The target is a bacterial DUF6876 domain-containing protein.

Target sequence: MQTTDINGNTELKTALAGFQGSEQYYRHWLRNIVYTEGVKYLADTAGAYWLIDIVASAQSVPQLKGESFQTWILDVYPDHHAKVYATDGNTTTLYSQEIPYTDFPLDSIKLFLADNVLLLPSEY

Starting nanobody, numbered sequentially along the chain: QLQLVESGGGLVQAGGSLRLSCTASGSTDIMGWFRQGPGKEREFVAYIIIGVSITYYADSVKGRFTISRDNAKNTLYLQMNSLKSEDTAVYYCAAYDYYYLEKPVWGKGTRVTVSS

All structures and binding outcomes here are predicted, not measured.

Q: Is the I30F, Y47S, I54Y, Y98F variant a predicted gain, loss or neutral for binding?

A: A large loss, so the starting design remains the reference. Binder Y47 and Y98 give up the groups that hydrogen-bond to target S57 and D53. The variant has no reliable pose, leaving the cause uncertain.

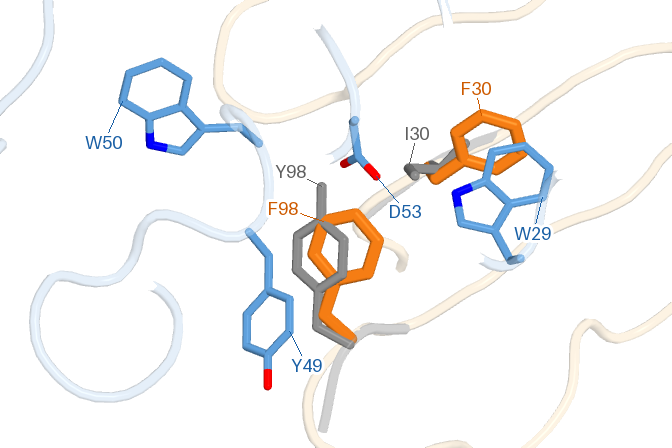
Y98F and I30F overlaid on the reference pose, with old side chains gray, new ones orange, and target W29, Y49, W50 and D53 blue. These views use one predicted model apiece and draw its polar contacts as dashes; the discussion ignores those that don't recur across predictions.

Q: Suppose someone swaps in Y47N, I49V and Y98I. Is that a predicted upgrade?

A: No, a downgrade. All three side chains shrink, including binder I49, which lies against target W50, D53 and I54. Lost packing and hydrogen bonds are plausible causes, but the variant cannot be placed confidently.

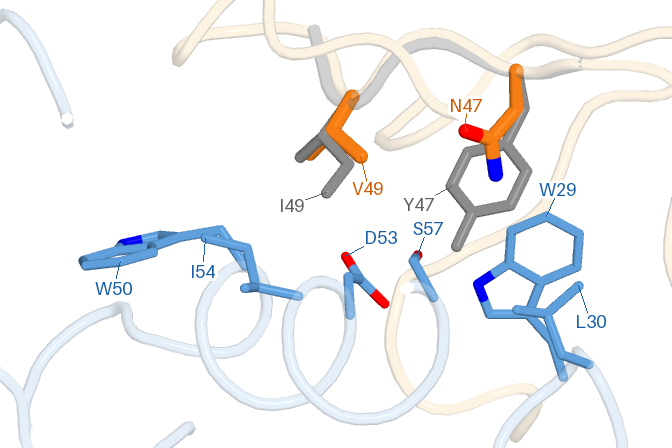
Y47N and I49V overlaid on the reference pose, near target W29, W50, D53 and S57.

Q: If we introduce G51A, Y98W, Y99D and L101D, should we expect improvement?

A: Yes, improvement is expected, and this becomes the reference. Binder A51 adds a methyl group against target W50, which may help. Binder W98 keeps the packing on target Y49 and D53, though not the hydrogen bond, and neither new aspartate makes steady contact. No single substitution can be credited.

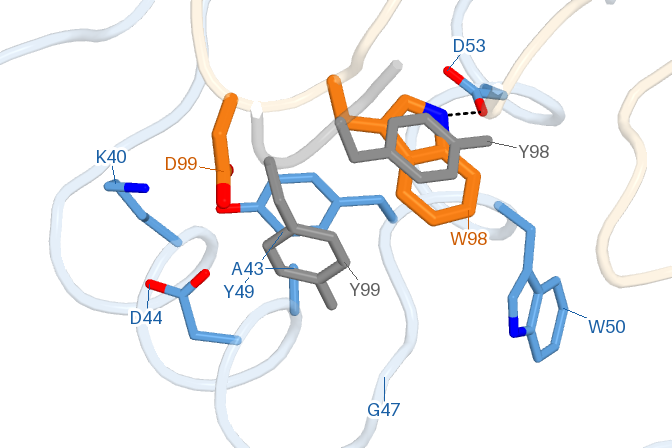
Y98W and Y99D, with target residues including Y49, W50 and D53.

Q: How should we label I30S, Y47N, Y56W and Y96F: gain, loss or neutral?

A: A predicted loss. Binder W56 reaches more of the target, and F96 still meets target W29. However, the small, polar S30 and N47 only graze that tryptophan, suggesting that the extra reach cannot repay the lost hydrophobic cover.

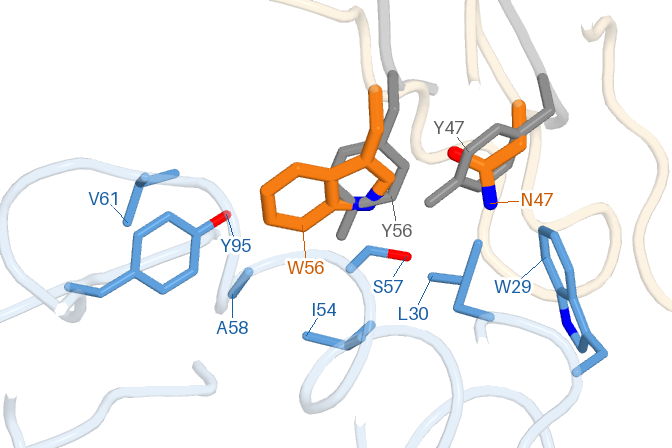
Y56W and Y47N, with target W29, I54, S57, A58 and Y95.

Q: Would swapping in D97N upgrade binding?

A: No, the prediction is more of a wash, and the reference stays. Neither side chain touches the target steadily, which may be why removing the charge matters little.

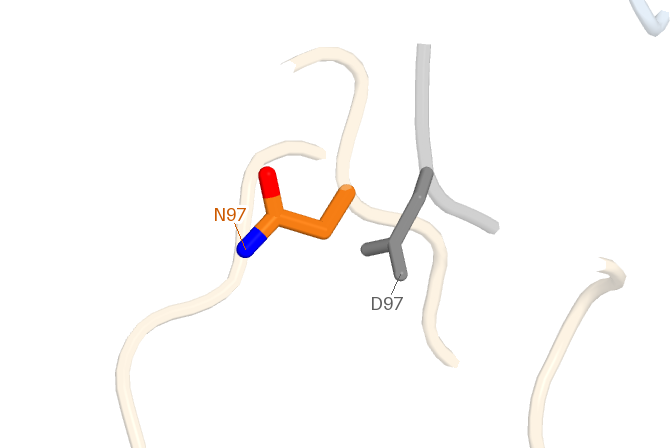
D97N, with no target residue close enough to draw.

Q: With Y47L and Y96D, should we expect the binder to improve?

A: Yes, expect improvement; both are carried forward. Binder L47 trades packing on target W29 and a hydrogen bond to S57 for packing on L30 and S57, while binder D96 stays against target W29. The pose shifts, and binder Y56 now meets target A58 and hydrogen-bonds to target Y95. The benefit may come from this reseating.

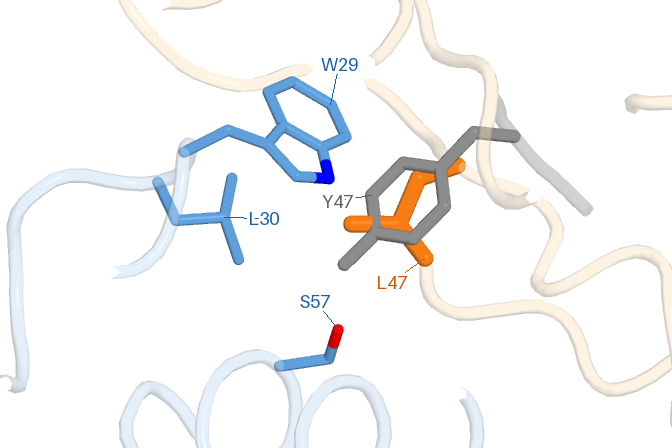
Y47L beside target W29, L30 and S57.

Q: Is the D29E, L47I, Y56I, P104N variant a gain, a loss or neutral?

A: A large predicted loss. Binder I56 loses target A58 and Y95, I47 only brushes target L30 and S57, and binder E29 makes no steady contact. A new hydrogen bond from binder N104 to the backbone of target W29 apparently cannot compensate.

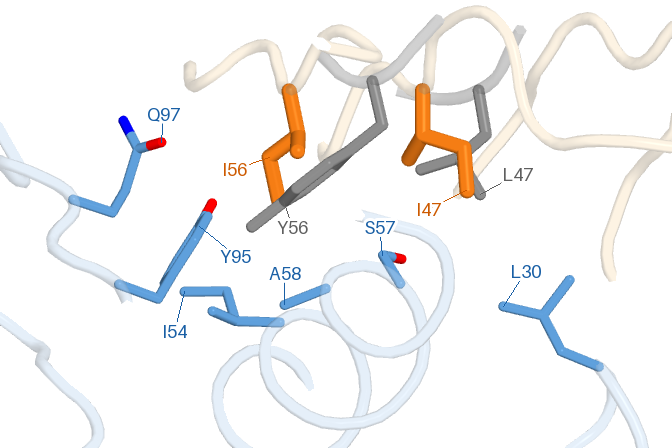
Y56I and L47I, with target L30, S57, A58 and Y95.

Q: Suppose we substitute I54V and Y56M. Is that an upgrade?

A: No, a steep predicted downgrade. Binder V54 still touches target Q97. Binder M56 retains target S57 and A58 but loses Y95, suggesting that the ring and hydroxyl of binder Y56 matter, although the substitutions are not tested apart.

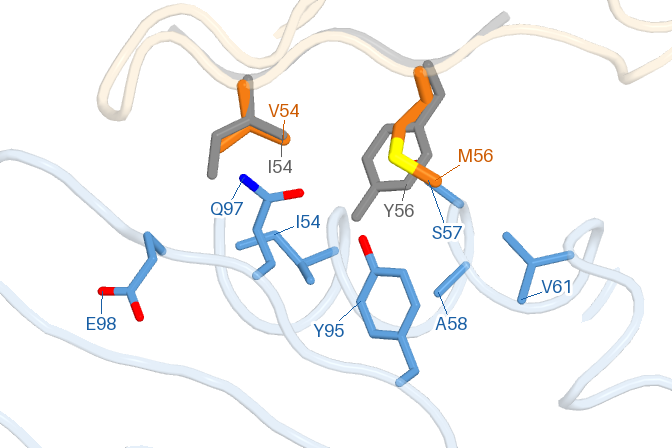
Y56M and I54V, with target S57, A58, Y95 and Q97.

Q: If we introduce I30Y alone, should binding improve?

A: No, expect a sharp decline. Binder I30 fits against target W29 and D53, and with tyrosine no dependable pose emerges. The ring is probably too bulky for this space.

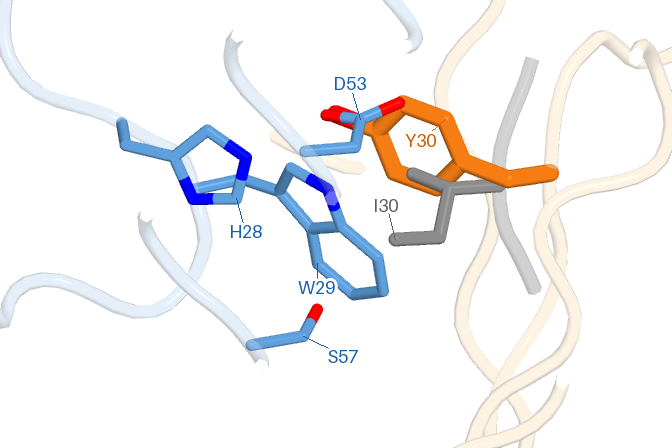
I30Y, with target H28, W29, D53 and S57.

Q: Gain, loss or neutral: which describes I30S, L47Y, D96Y and E102D?

A: A large computed loss. Binder S30 and Y47 hydrogen-bond to target D53, and binder Y96 rests on target W29. Yet the packing of binder I30 disappears, as do the contacts of E102 with target R27 and R31. New hydrogen bonds seem a poor exchange here.

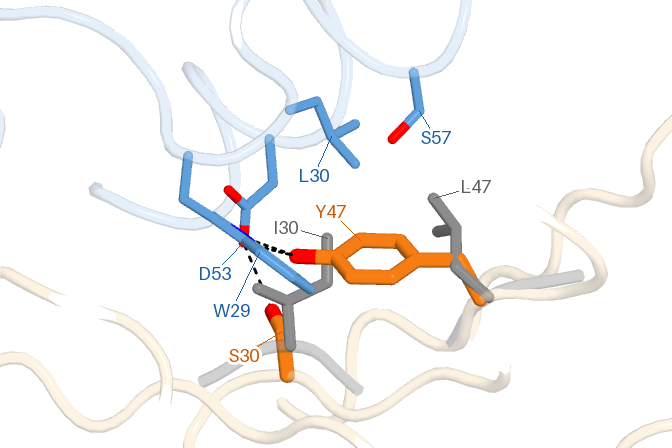
L47Y and I30S, with target W29, L30, D53 and S57.

Q: Would swapping in D29S, D96Y and Y100S be an upgrade?

A: Yes, a predicted upgrade, and the new reference. Binder Y96 touches target W29, as the aspartate does, while binder S29 and S100 have no steady partners. The benefit may be indirect: binder W98 gains target H28 and Y35, and binder D59 gains target P62.

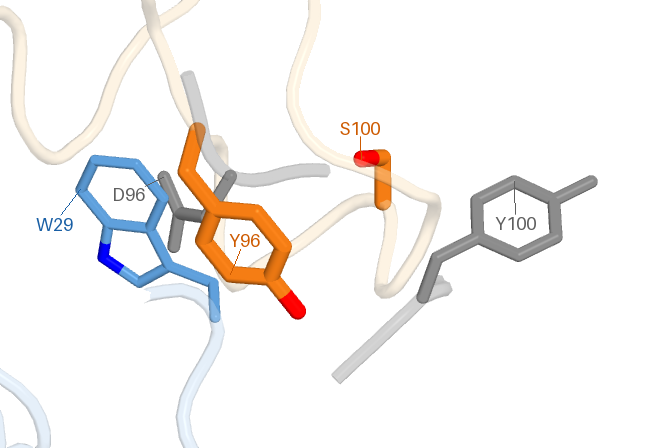
D96Y and Y100S, with target W29.

Q: Should we expect improvement from I30W, V52P, Y56V and Y96F?

A: No, expect a large decline. With no trustworthy pose, the reasons are tentative. Tryptophan may crowd binder position 30, proline may distort the loop facing target W50 and I99, and valine's side chain cannot hydrogen-bond to target Y95.

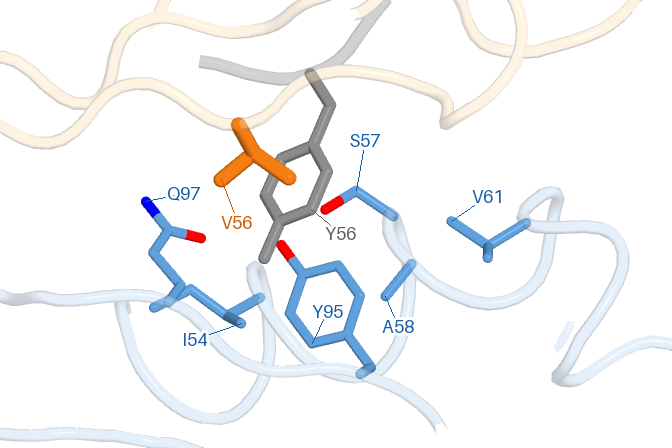
Y56V, with target S57, A58, V61 and Y95.

Q: Does Y96R alone count as a gain, a loss or neutral?

A: A predicted gain, and it joins the reference. Arginine keeps the packing on target W29 and adds a salt bridge to target D53; its long stem and positive tip plausibly suit this aromatic and acidic pair. Binder A95 and E102 also gain hydrogen bonds to target W29, although binder W98 loses its contacts with target H28 and Y35 and a hydrogen bond to D53.

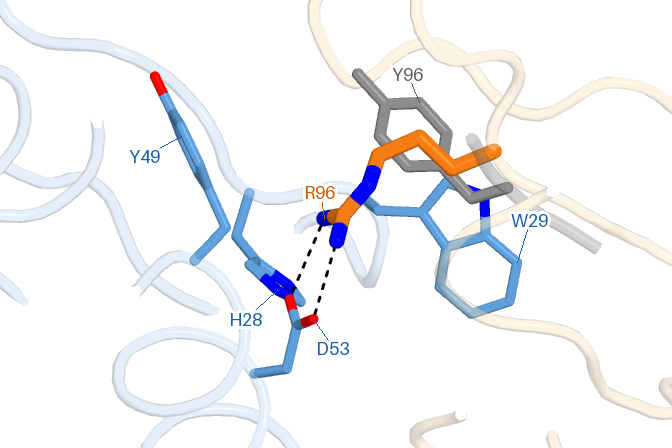
Y96R, with target H28, W29, Y49 and D53.

Q: Suppose someone makes R96Y, E102D, K103N and P104D. Is binding upgraded?

A: No, a major downgrade is predicted. The salt bridge to target D53 disappears. Binder E102 engages target R27, H28, W29, R31 and Y35, whereas aspartate, one carbon shorter, holds none, perhaps for lack of reach. Binder N103 loses only glancing contacts, and D104 still meets target W29.

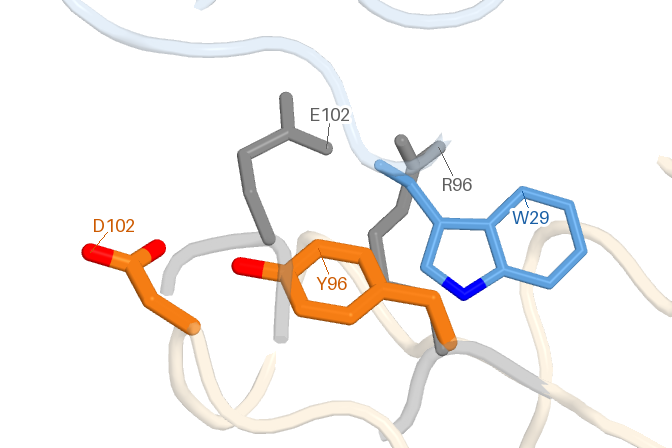
E102D and R96Y near target W29, with the reference overlaid on the new pose.

Q: If we introduce A51G, R96Y and E102D, should the binder improve?

A: No, expect a steep decline. The salt bridge and the glutamate's network vanish again, and binder G51 loses target W50. Since binder K103 and P104 are intact this time, suspicion falls on the two shared substitutions.

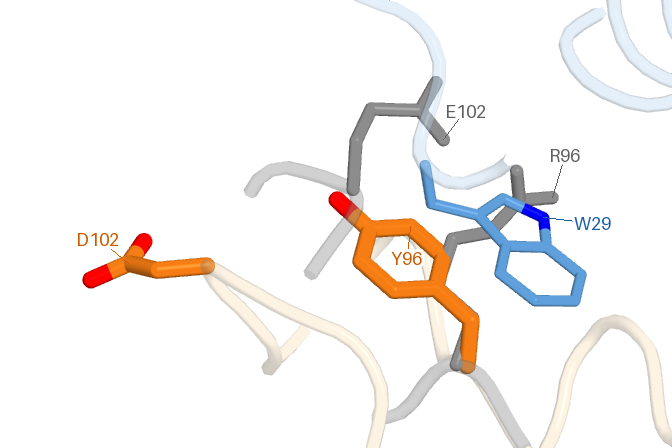
E102D and R96Y beside target W29, with the reference laid onto this variant's pose.

Q: Is the M31F, I49V, E102Y variant a gain, a loss or neutral?

A: A large predicted loss. Binder Y102 touches target Y49 instead of the loop around W29, binder V49 loses target I54, and binder F31 has no steady contact. Leaving that loop probably contributes, but no substitution is isolated.

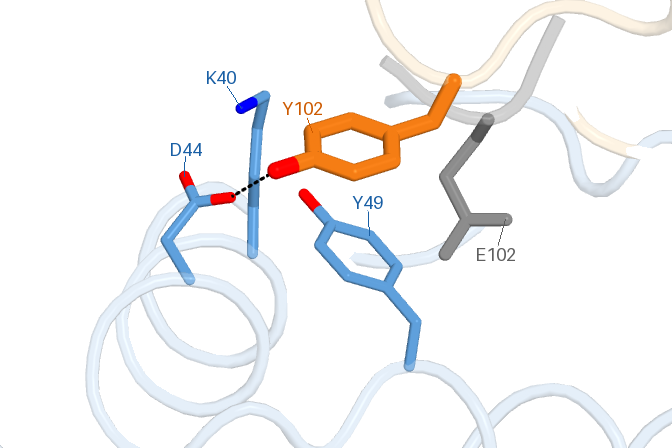
E102Y with target K40, D44 and Y49, the reference overlaid on the new pose.

The best design is the Y96R variant, predicted to bind far better than the start. Altogether it carries D29S, Y47L, G51A, Y96R, Y98W, Y99D, Y100S and L101D.

Final sequence: QLQLVESGGGLVQAGGSLRLSCTASGSTSIMGWFRQGPGKEREFVALIIIAVSITYYADSVKGRFTISRDNAKNTLYLQMNSLKSEDTAVYYCAARDWDSDEKPVWGKGTRVTVSS

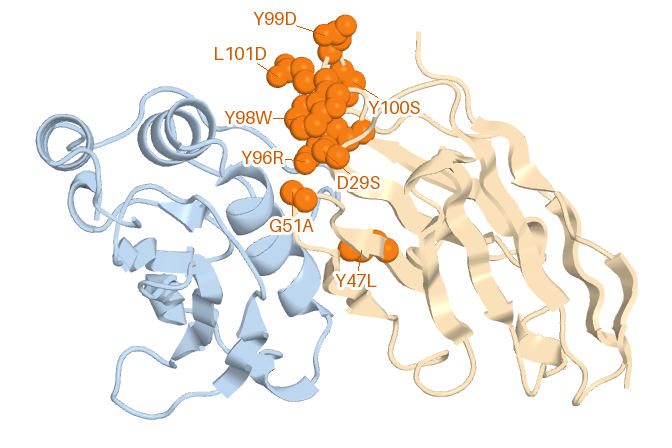
The final complex, with the target pale blue, the binder pale orange and changed side chains as orange spheres.

The predictions favor a binder that surrounds target W29, here with I30, F34, A94, R96 and P104. The clearest evidence supports arginine at binder position 96, which also pairs with target D53, and isoleucine over a bulky aromatic at 30.

Grouped substitutions suggest the rest: glutamate at binder position 102 to reach the target loop from R27 to R31, tyrosine at 56 to hydrogen-bond with target Y95, and leucine at 47 against target L30 and S57. Aliphatic side chains at binder positions 49, 51 and 52 cover target W50. The predictions disfavor variants that enlarge or shrink binder I30, trim I49, or replace Y56 or E102, even when new contacts appear elsewhere.